# An antibody Fv against a rhodanese-like domain

The binder covers a surface of helices and adjoining loops on a rhodanese-like domain-containing protein from Pseudomonadota. This surface mixes nonpolar side chains, charged side chains and exposed backbone.

Target sequence: MKRSITPSELAKRLETGGAPLILDVRRTEDAQADPSQVPGAEGRDPTEAEVWAAELPPDREVVIYCKHGRSISNTVLETLQARGVNACFIEGGLTAWNEAADDKPHVEKS

Starting Fv: VH: QVQLQQSGGGSVKPGGSLKLSCSASGFTYNNHPSSWVRQTPEKRLEWVASMLTPKYIHYPDTVKGRFTISRDTVKNIVYLQMSSLRSEDTAMYYCVRLVQDIRYWGQGTTVTVSS VL: DVLLTQTPLSLPVSLGEQASISCRSSQSLLDDYGNNLLEWYLQKPGQSPKLLIYKASNRASGVPDRFSGSGSGTDFTLKISRVEAEDLGIYYCFQIHSGPWTFGGGTKLEIK

Predicted starting complex, target first:
Amino acid sequence: MKRSITPSELAKRLETGGAPLILDVRRTEDAQADPSQVPGAEGRDPTEAEVWAAELPPDREVVIYCKHGRSISNTVLETLQARGVNACFIEGGLTAWNEAADDKPHVEKS
Amino acid sequence: QVQLQQSGGGSVKPGGSLKLSCSASGFTYNNHPSSWVRQTPEKRLEWVASMLTPKYIHYPDTVKGRFTISRDTVKNIVYLQMSSLRSEDTAMYYCVRLVQDIRYWGQGTTVTVSS
Amino acid sequence: DVLLTQTPLSLPVSLGEQASISCRSSQSLLDDYGNNLLEWYLQKPGQSPKLLIYKASNRASGVPDRFSGSGSGTDFTLKISRVEAEDLGIYYCFQIHSGPWTFGGGTKLEIK
Repeated sequence: MKRSITPSELAKRLETGGAPLILDVRRTEDAQADPSQVPGAEGRDPTEAEVWAAELPPDREVVIYCKHGRSISNTVLETLQARGVNACFIEGGLTAWNEAADDKPHVEKS
Repeated sequence: QVQLQQSGGGSVKPGGSLKLSCSASGFTYNNHPSSWVRQTPEKRLEWVASMLTPKYIHYPDTVKGRFTISRDTVKNIVYLQMSSLRSEDTAMYYCVRLVQDIRYWGQGTTVTVSS
Repeated sequence: DVLLTQTPLSLPVSLGEQASISCRSSQSLLDDYGNNLLEWYLQKPGQSPKLLIYKASNRASGVPDRFSGSGSGTDFTLKISRVEAEDLGIYYCFQIHSGPWTFGGGTKLEIK
């Protein structure tokens, strides 16, 4: 199982169905500074990951993201994987998602 | 549960414009992937627009530059603005929303382009 | 563009018989996660298309288990184990693997 998914790979999945459960694990200050979200995302406090991970649907694929896809995403991912959750994070986080809009792999130009 | 209600169709001459609307109810989020599909008189189905976000919008070459998908997230409405209409654009137009793994279709709106 | 070829174009059946519809793709519809990005729809007379099967083999909510989808890569089949009157209409396959997204030409299921 891959630890990460690129923005382009995720966009394709969101448009084709079978979309994973998407969790916004940004710190509150980062979420307040940029209220935009990946479509369908639900906010979760990354410091409470042990608590809410127990409530996730057991067979659902999960994609998490933070601002840059670094320490918070890795820490939350380890918590989810320790509980057997099929999870990965967005490479480069919300920043990369917002920057990749024009490079989607399923886009036909002409 | 999930319901898509369409409006805005009609008859126009070649070169004309129409704007189709699709309002949605029965779900909490207004940012679900949206698309438009048309059915020709010959019953052929053709995808004509898709939108995941305002930054992820796509069209086939047959309508690119003439059709524009947009949305009003407050009212939960998806639009299709059609310009420079041609006789081959005559079709039943359906709005489609992907909610989880299910594509929900509106009831259809007829667009007729003829002189 | 990905071409979807459905066979047969018309399928006359008696009620209670099994029906089988084929969809062939000009390119593989398998994604990097092992999903076949093919859907099946039924359009009953006077209605909009309704989703029956997603990811080649998963029944949508509320779809009877007499419908089953199978296949992988380029060859896909929809089966109806015992046709009922409510199953009559036009069946379409639809690929969402590669843009532009495309539909098959349709298969009309009708009474013999």

All structures and binding changes described here are predictions from a computational model, not measurements. The prefixes H: and L: mark the binder's heavy and light chains, and unprefixed residues belong to the target. Numbering is sequential along each chain and follows no antibody scheme. Each round modifies the running best, initially the starting Fv.

## CDR-H2 and the surrounding loops

In round 1, H:Tyr56Thr + L:Tyr33Arg is predicted to be about indistinguishable from the running best. H:Tyr56 lies against Ala11, Trp97, Ala100 and Ala101, whereas the small threonine only grazes Ala101. L:Arg33 gives up the tyrosine's contact with Ile5 and forms a salt bridge with Glu61, while staying beside the like-charged Arg13. Losses and gains may cancel, and neither replacement is kept.

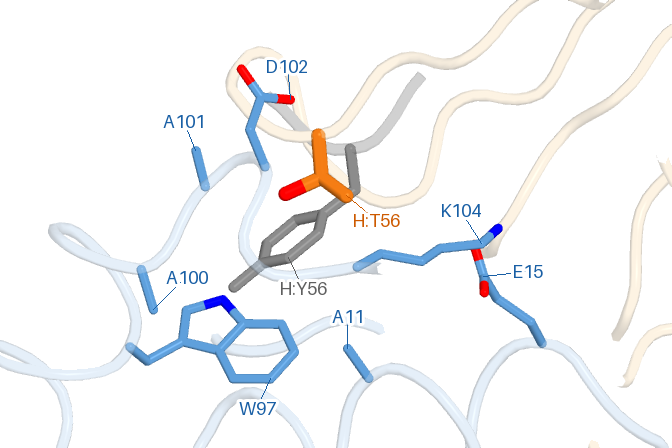
H:Tyr56Thr near Ala11, Trp97 and Ala101, with the old side chain gray, the new one orange and target residues blue. Only one of the repeated predictions is pictured each time, with dashes for its possible hydrogen bonds; only those that persist from model to model count as bonds in the text.

Round 2 sets H:Ile57Lys + H:Asp101Gly + L:Tyr33Asp against the running best: the variant is predicted to bind more weakly. It cannot be placed reliably on the target, so its contacts are unknown. Glycine removes the side chain of H:Asp101, a residue that hydrogen-bonds to the backbone of Gly18 and Ala19, and L:Asp33 lacks the ring that rests on Ile5 and Arg13. Either loss could contribute.

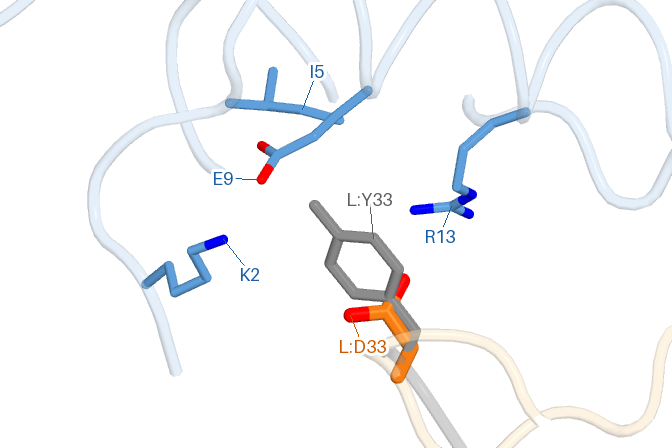
L:Tyr33Asp near Ile5, Glu9 and Arg13, with the variant laid onto the earlier design's pose.

For round 3, the model suggests that H:Tyr56Arg leaves affinity higher than before. Arginine touches less of the target than tyrosine does, but it retains Trp97 and Ala101 and adds a hydrogen bond to the Trp97 backbone. Its long stem and hydrogen-donating tip plausibly suit a site offering both nonpolar surface and a carbonyl. The binder also shifts, relieving the close approach of L:Asp32 to Glu9. This variant becomes the running best.

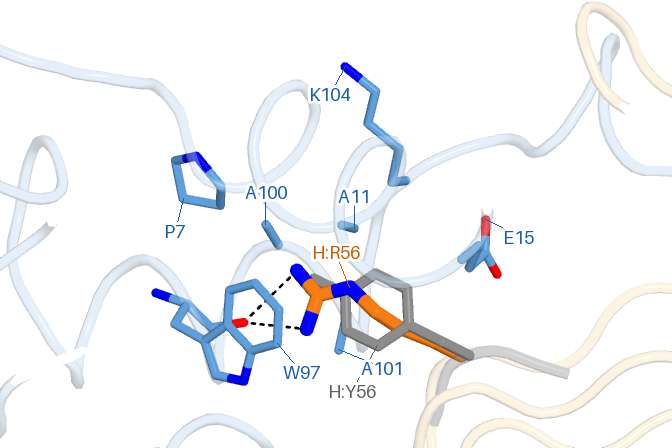
H:Tyr56Arg with Ala11, Trp97, Ala100 and Ala101.

The round 4 binder, bearing H:Arg56Leu + H:His58Gln + H:Gln100Ile, is expected to hold the target far less well than the running best. Leucine keeps Ala101 but loses both the packing and the hydrogen bond at Trp97. In the altered pose H:Thr53 leaves Pro39, and H:Ile100 makes only glancing contacts. A new hydrogen bond from H:Gln58 to Glu15 apparently cannot compensate.

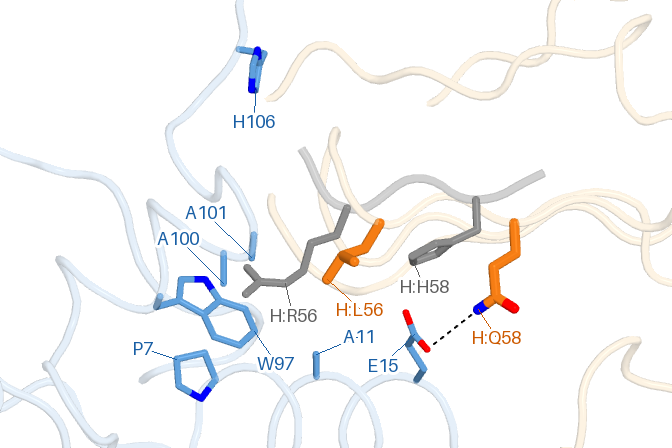
H:Arg56Leu + H:His58Gln with Glu15, Trp97, Ala101 and His106.

In round 5, predicted binding strength for H:Arg56Gln + L:Gly99Trp + L:Pro100Ser is far lower than for the running best. Glutamine can donate hydrogen bonds, but it is shorter than arginine and merely brushes Ala11, Trp97 and Ala101. The bulky L:Trp99 settles against Ala11 and Lys12, the binder moves, and H:Asp101 loses its bond to Gly18. No single replacement can be blamed.

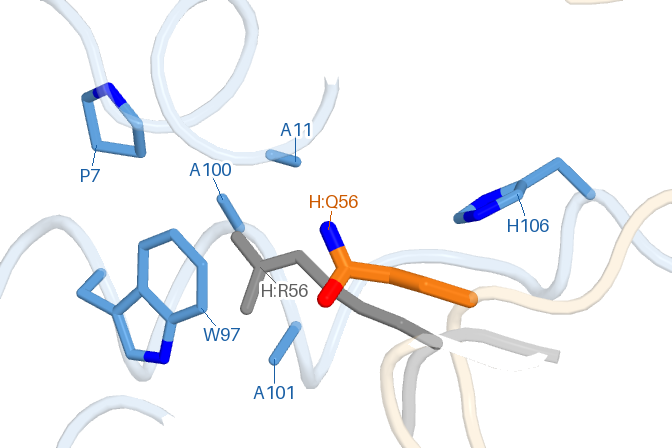
H:Arg56Gln with Ala11, Trp97 and Ala101.

## The contacts around Arg13, Glu15 and Trp97

In round 6, H:Leu98Ala + L:Tyr33His + L:Ser98Asn is predicted to bind far more loosely than the running best. H:Leu98 rests against Glu15, which alanine seems too short to reach. L:His33 preserves the contact with Arg13, and light-chain position 98 makes no lasting contact in either form. The pose changes and the Gly18 bond again breaks. The missing leucine is a plausible cause, though it is not tested alone here.

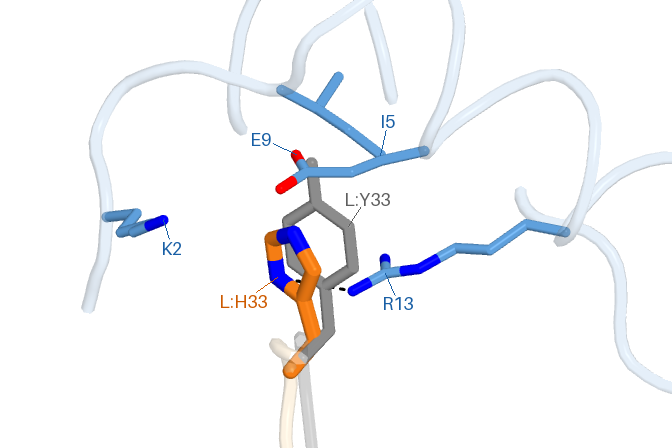
L:Tyr33His near Ile5, Glu9 and Arg13, with the old binder laid onto the new pose.

The computed effect of H:Arg56Lys + L:Ile96Val in round 7 is reduced target engagement relative to the running best. Lysine conserves the positive charge, yet it leaves Trp97 and Ala101 for Asp102. L:Val96 still touches Thr16. The binder repositions, losing the Gly18 bond and bringing L:Lys55 near the like-charged Arg13. Charge alone therefore seems insufficient to reproduce arginine's contacts.

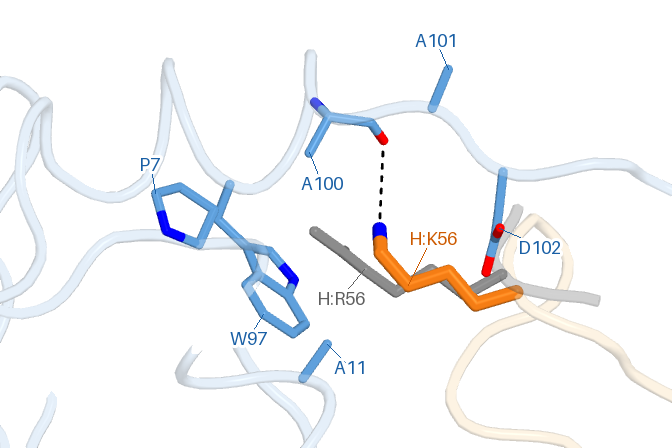
H:Arg56Lys with Trp97, Ala101 and Asp102.

For round 8, the model suggests that H:Leu98Trp leaves affinity lower than before. Despite its size, tryptophan loses leucine's contact with Glu15 and only skims Gly17. As the pose adjusts, H:Arg56 abandons Trp97 for a salt bridge with Glu15. The large, rigid ring probably fits poorly, with consequences that reach another loop.

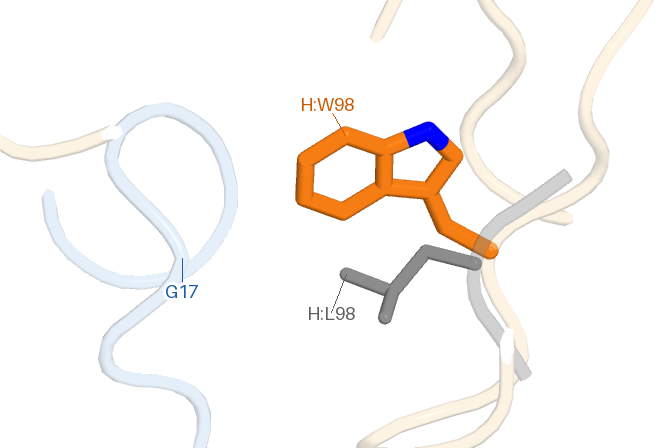
H:Leu98Trp beside Gly17, with the old binder laid onto the new pose.

The round 9 binder, bearing H:Asn31Asp + L:Tyr33Arg, is expected to hold the target better than the running best. H:Asp31 lies against Pro39 just as asparagine does. L:Arg33 keeps the contact with Arg13 and reaches Glu61 to form a salt bridge. That bridge may outweigh repulsion from Arg13 and the return of L:Asp32 toward Glu9 in the shifted pose. Credit remains uncertain, since the same arginine brings no net gain alongside H:Thr56 in round 1. Both replacements are carried forward.

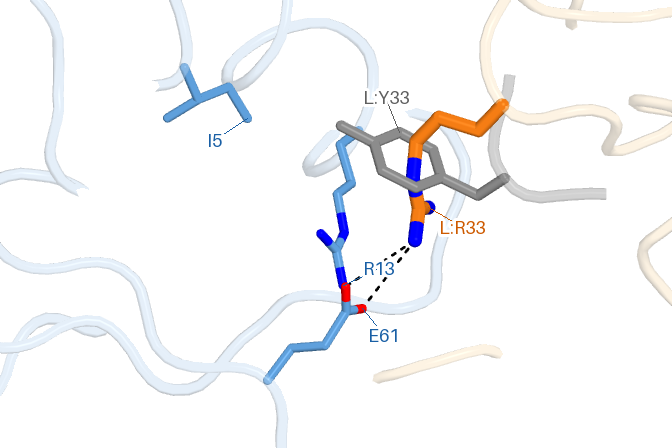
L:Tyr33Arg with Ile5, Arg13 and Glu61.

## The heavy chain along the target's helices

In round 10, predicted binding strength for H:Arg103Tyr is far lower than for the running best. H:Arg103 hydrogen-bonds to the backbone of Glu15, and a stiff aromatic side chain is unlikely to place a donor in the same spot. This is inferred from the old contact alone, because the variant yields no trustworthy bound arrangement.

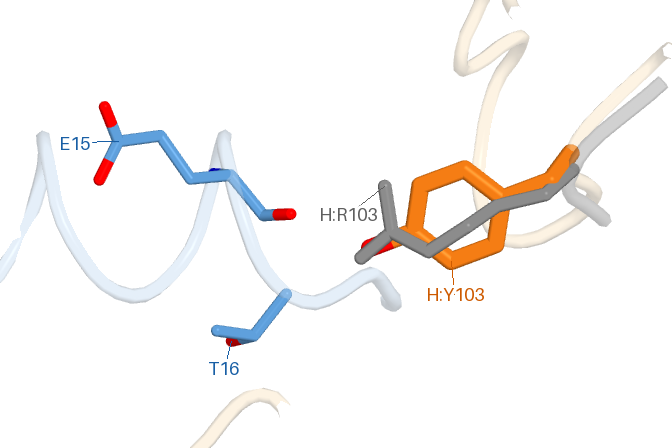
H:Arg103Tyr near Glu15 and Thr16, with the variant laid onto the earlier design's pose.

In round 11, H:Leu98Gln is predicted to bind far more loosely than the running best. Leucine fits against Glu15 and Gly17, whereas glutamine has only a faint contact with Ala19. The binder moves, separating H:Asp31 from Pro39 and H:Lys55 from Ala101. Together with the alanine and tryptophan variants, this suggests that the site suits a medium-sized nonpolar side chain.

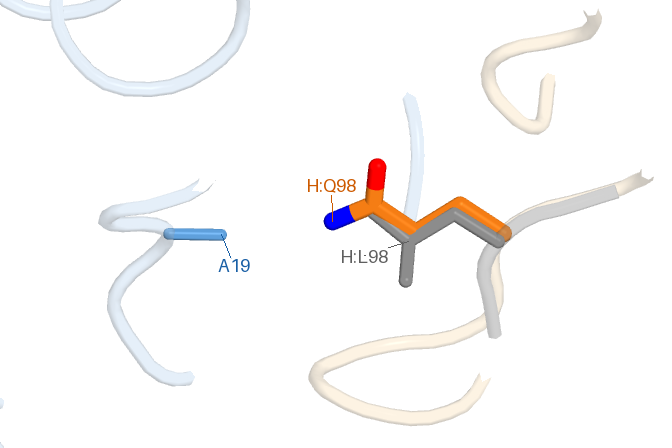
H:Leu98Gln beside Ala19, with the old binder laid onto the new pose.

Round 12 sets H:Arg103Asn + L:Asp32Glu + L:Ile96Val against the running best: the variant is predicted to bind much more weakly. The short asparagine loses the Glu15 backbone bond and finds no stable substitute. L:Glu32 gains a salt bridge with Lys2 but remains near Glu9, and L:Val96 stays on Thr16. In the new pose the light chain gains contacts at Gly17 and Gly18, while the heavy chain loses its Gly18 bond and contacts at Pro39 and Gly40. The exchange appears to be a poor one.

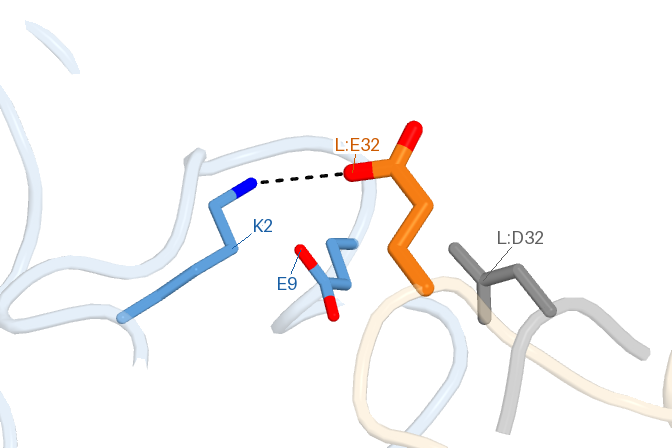
L:Asp32Glu with Lys2 and Glu9.

The computed effect of H:Asp31Glu + H:Arg56Glu in round 13 is sharply reduced target engagement relative to the running best. No dependable pose emerges, so the new contacts are unknown. Glutamate cannot donate arginine's hydrogen bond to Trp97 and may be repelled by nearby Glu15. Lengthening H:Asp31 could also disturb its fit against Pro39.

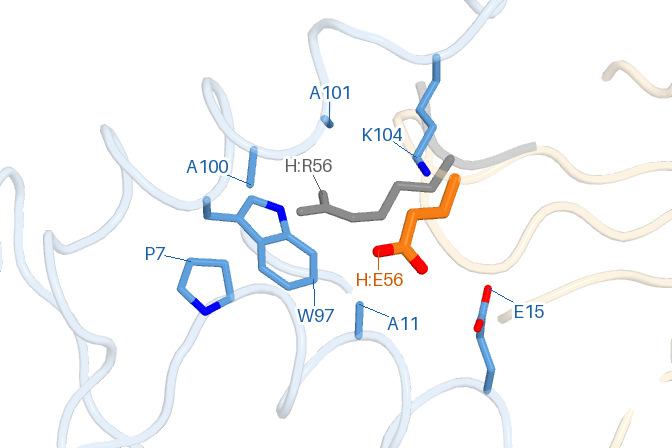
H:Arg56Glu near Glu15, Trp97 and Ala101, with the variant laid onto the earlier design's pose.

For round 14, the model suggests that H:Arg103Trp leaves affinity far lower than before. Tryptophan only grazes Glu15 and Thr16, without the backbone bond. The accompanying shift takes H:Leu98 off Glu15 and L:Leu37 off Thr16, and breaks a bond from L:Lys55 to Gly17. Arginine's combination of reach, flexibility and hydrogen donors seems to be what tyrosine, asparagine and tryptophan all lack.

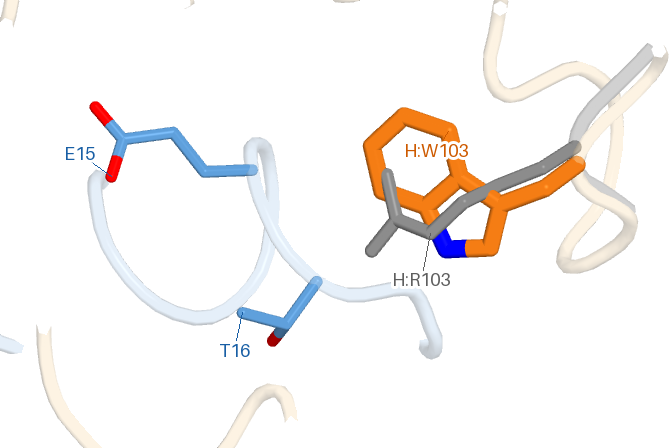
H:Arg103Trp with Glu15 and Thr16.

## CDR-H1 and CDR-L3

The round 15 binder, bearing H:Tyr29Gln + H:Tyr59His + L:Gly99Lys, is expected to hold the target better than the running best. L:Gly99 has no persistent contact, whereas lysine forms a salt bridge with Glu15. H:Gln29 trades the tyrosine's packing against Gly40 for light touches on Pro39 and Gly40, and neither residue at heavy-chain position 59 engages the target steadily. The salt bridge is the likeliest explanation, although no variant isolates it. All three replacements are carried forward.

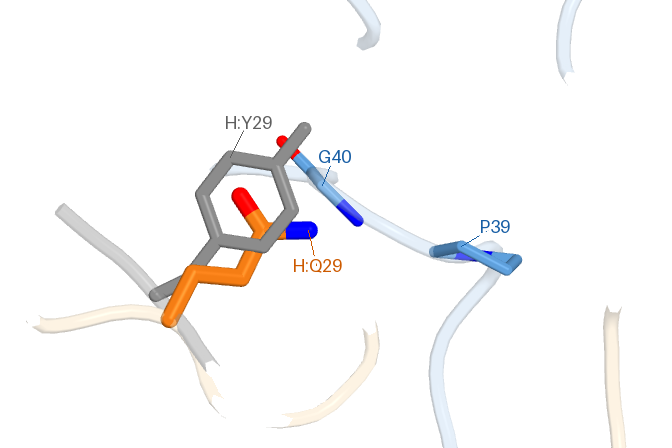
H:Tyr29Gln with Pro39 and Gly40.

In round 16, predicted binding strength for L:Lys99Arg is about level with the running best. Arginine forms a salt bridge with Glu15 just as lysine does, suggesting that either long, positive side chain serves here. Lysine is retained.

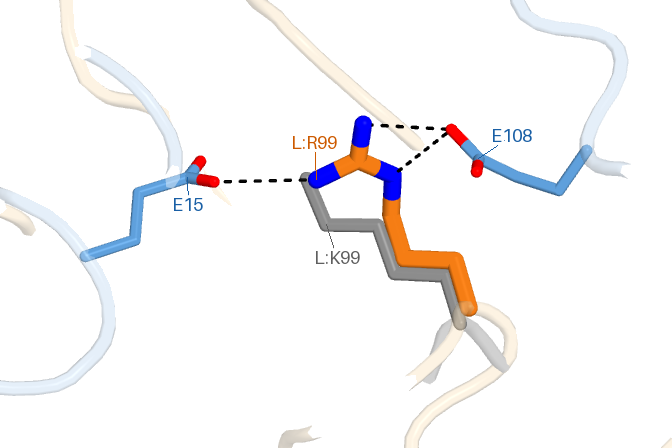
L:Lys99Arg with Glu15 and Glu108.

## The interface as a whole

The best design overall comes from round 15 and is predicted to bind far better than the starting Fv. It carries H:Tyr29Gln + H:Asn31Asp + H:Tyr56Arg + H:Tyr59His + L:Tyr33Arg + L:Gly99Lys, and its interface is modelled with confidence.

Final Fv: VH: QVQLQQSGGGSVKPGGSLKLSCSASGFTQNDHPSSWVRQTPEKRLEWVASMLTPKRIHHPDTVKGRFTISRDTVKNIVYLQMSSLRSEDTAMYYCVRLVQDIRYWGQGTTVTVSS VL: DVLLTQTPLSLPVSLGEQASISCRSSQSLLDDRGNNLLEWYLQKPGQSPKLLIYKASNRASGVPDRFSGSGSGTDFTLKISRVEAEDLGIYYCFQIHSKPWTFGGGTKLEIK

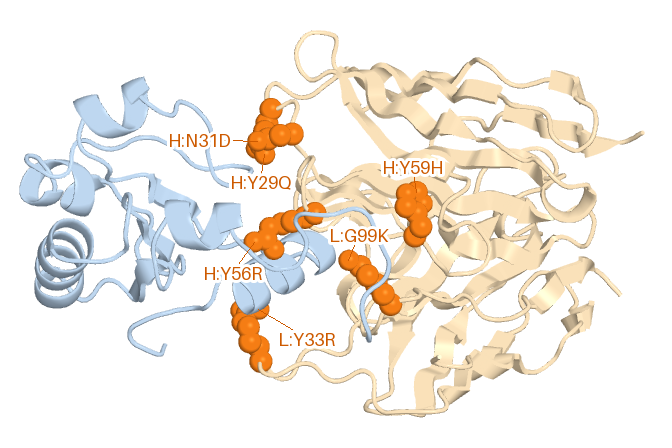
The whole final complex, with the target pale blue, the binder pale orange and side chains that differ from the start as orange spheres.

The predictions favor a binder that surrounds Glu15 and hydrogen-bonds to exposed target backbone. Three heavy-chain positions have the clearest support: H:Arg103 at the Glu15 backbone, H:Arg56 at the Trp97 backbone, and the medium-sized, nonpolar H:Leu98 against Glu15 and Gly17. The bond from H:Asp101 to Gly18 also looks worth preserving, since its loss repeatedly accompanies weaker predicted binding. H:Leu52 covers Ala11, Leu14, Glu15, Pro39 and Trp97, and L:Trp101 lies against Glu15, but neither is tested by replacement.

On the light chain, the predictions favor long, positive side chains within reach of target glutamates: lysine or arginine at position 99 for Glu15, and arginine at position 33 for Glu61. This advice is less certain because both gains come with other replacements.

The predictions disfavor aromatic or short residues in place of H:Arg103, and small, bulky or polar residues in place of H:Leu98. They also argue against exchanging H:Arg56, even for lysine, although each such exchange is tested with other replacements. New contacts elsewhere do not make up for losing these anchors in any variant tried.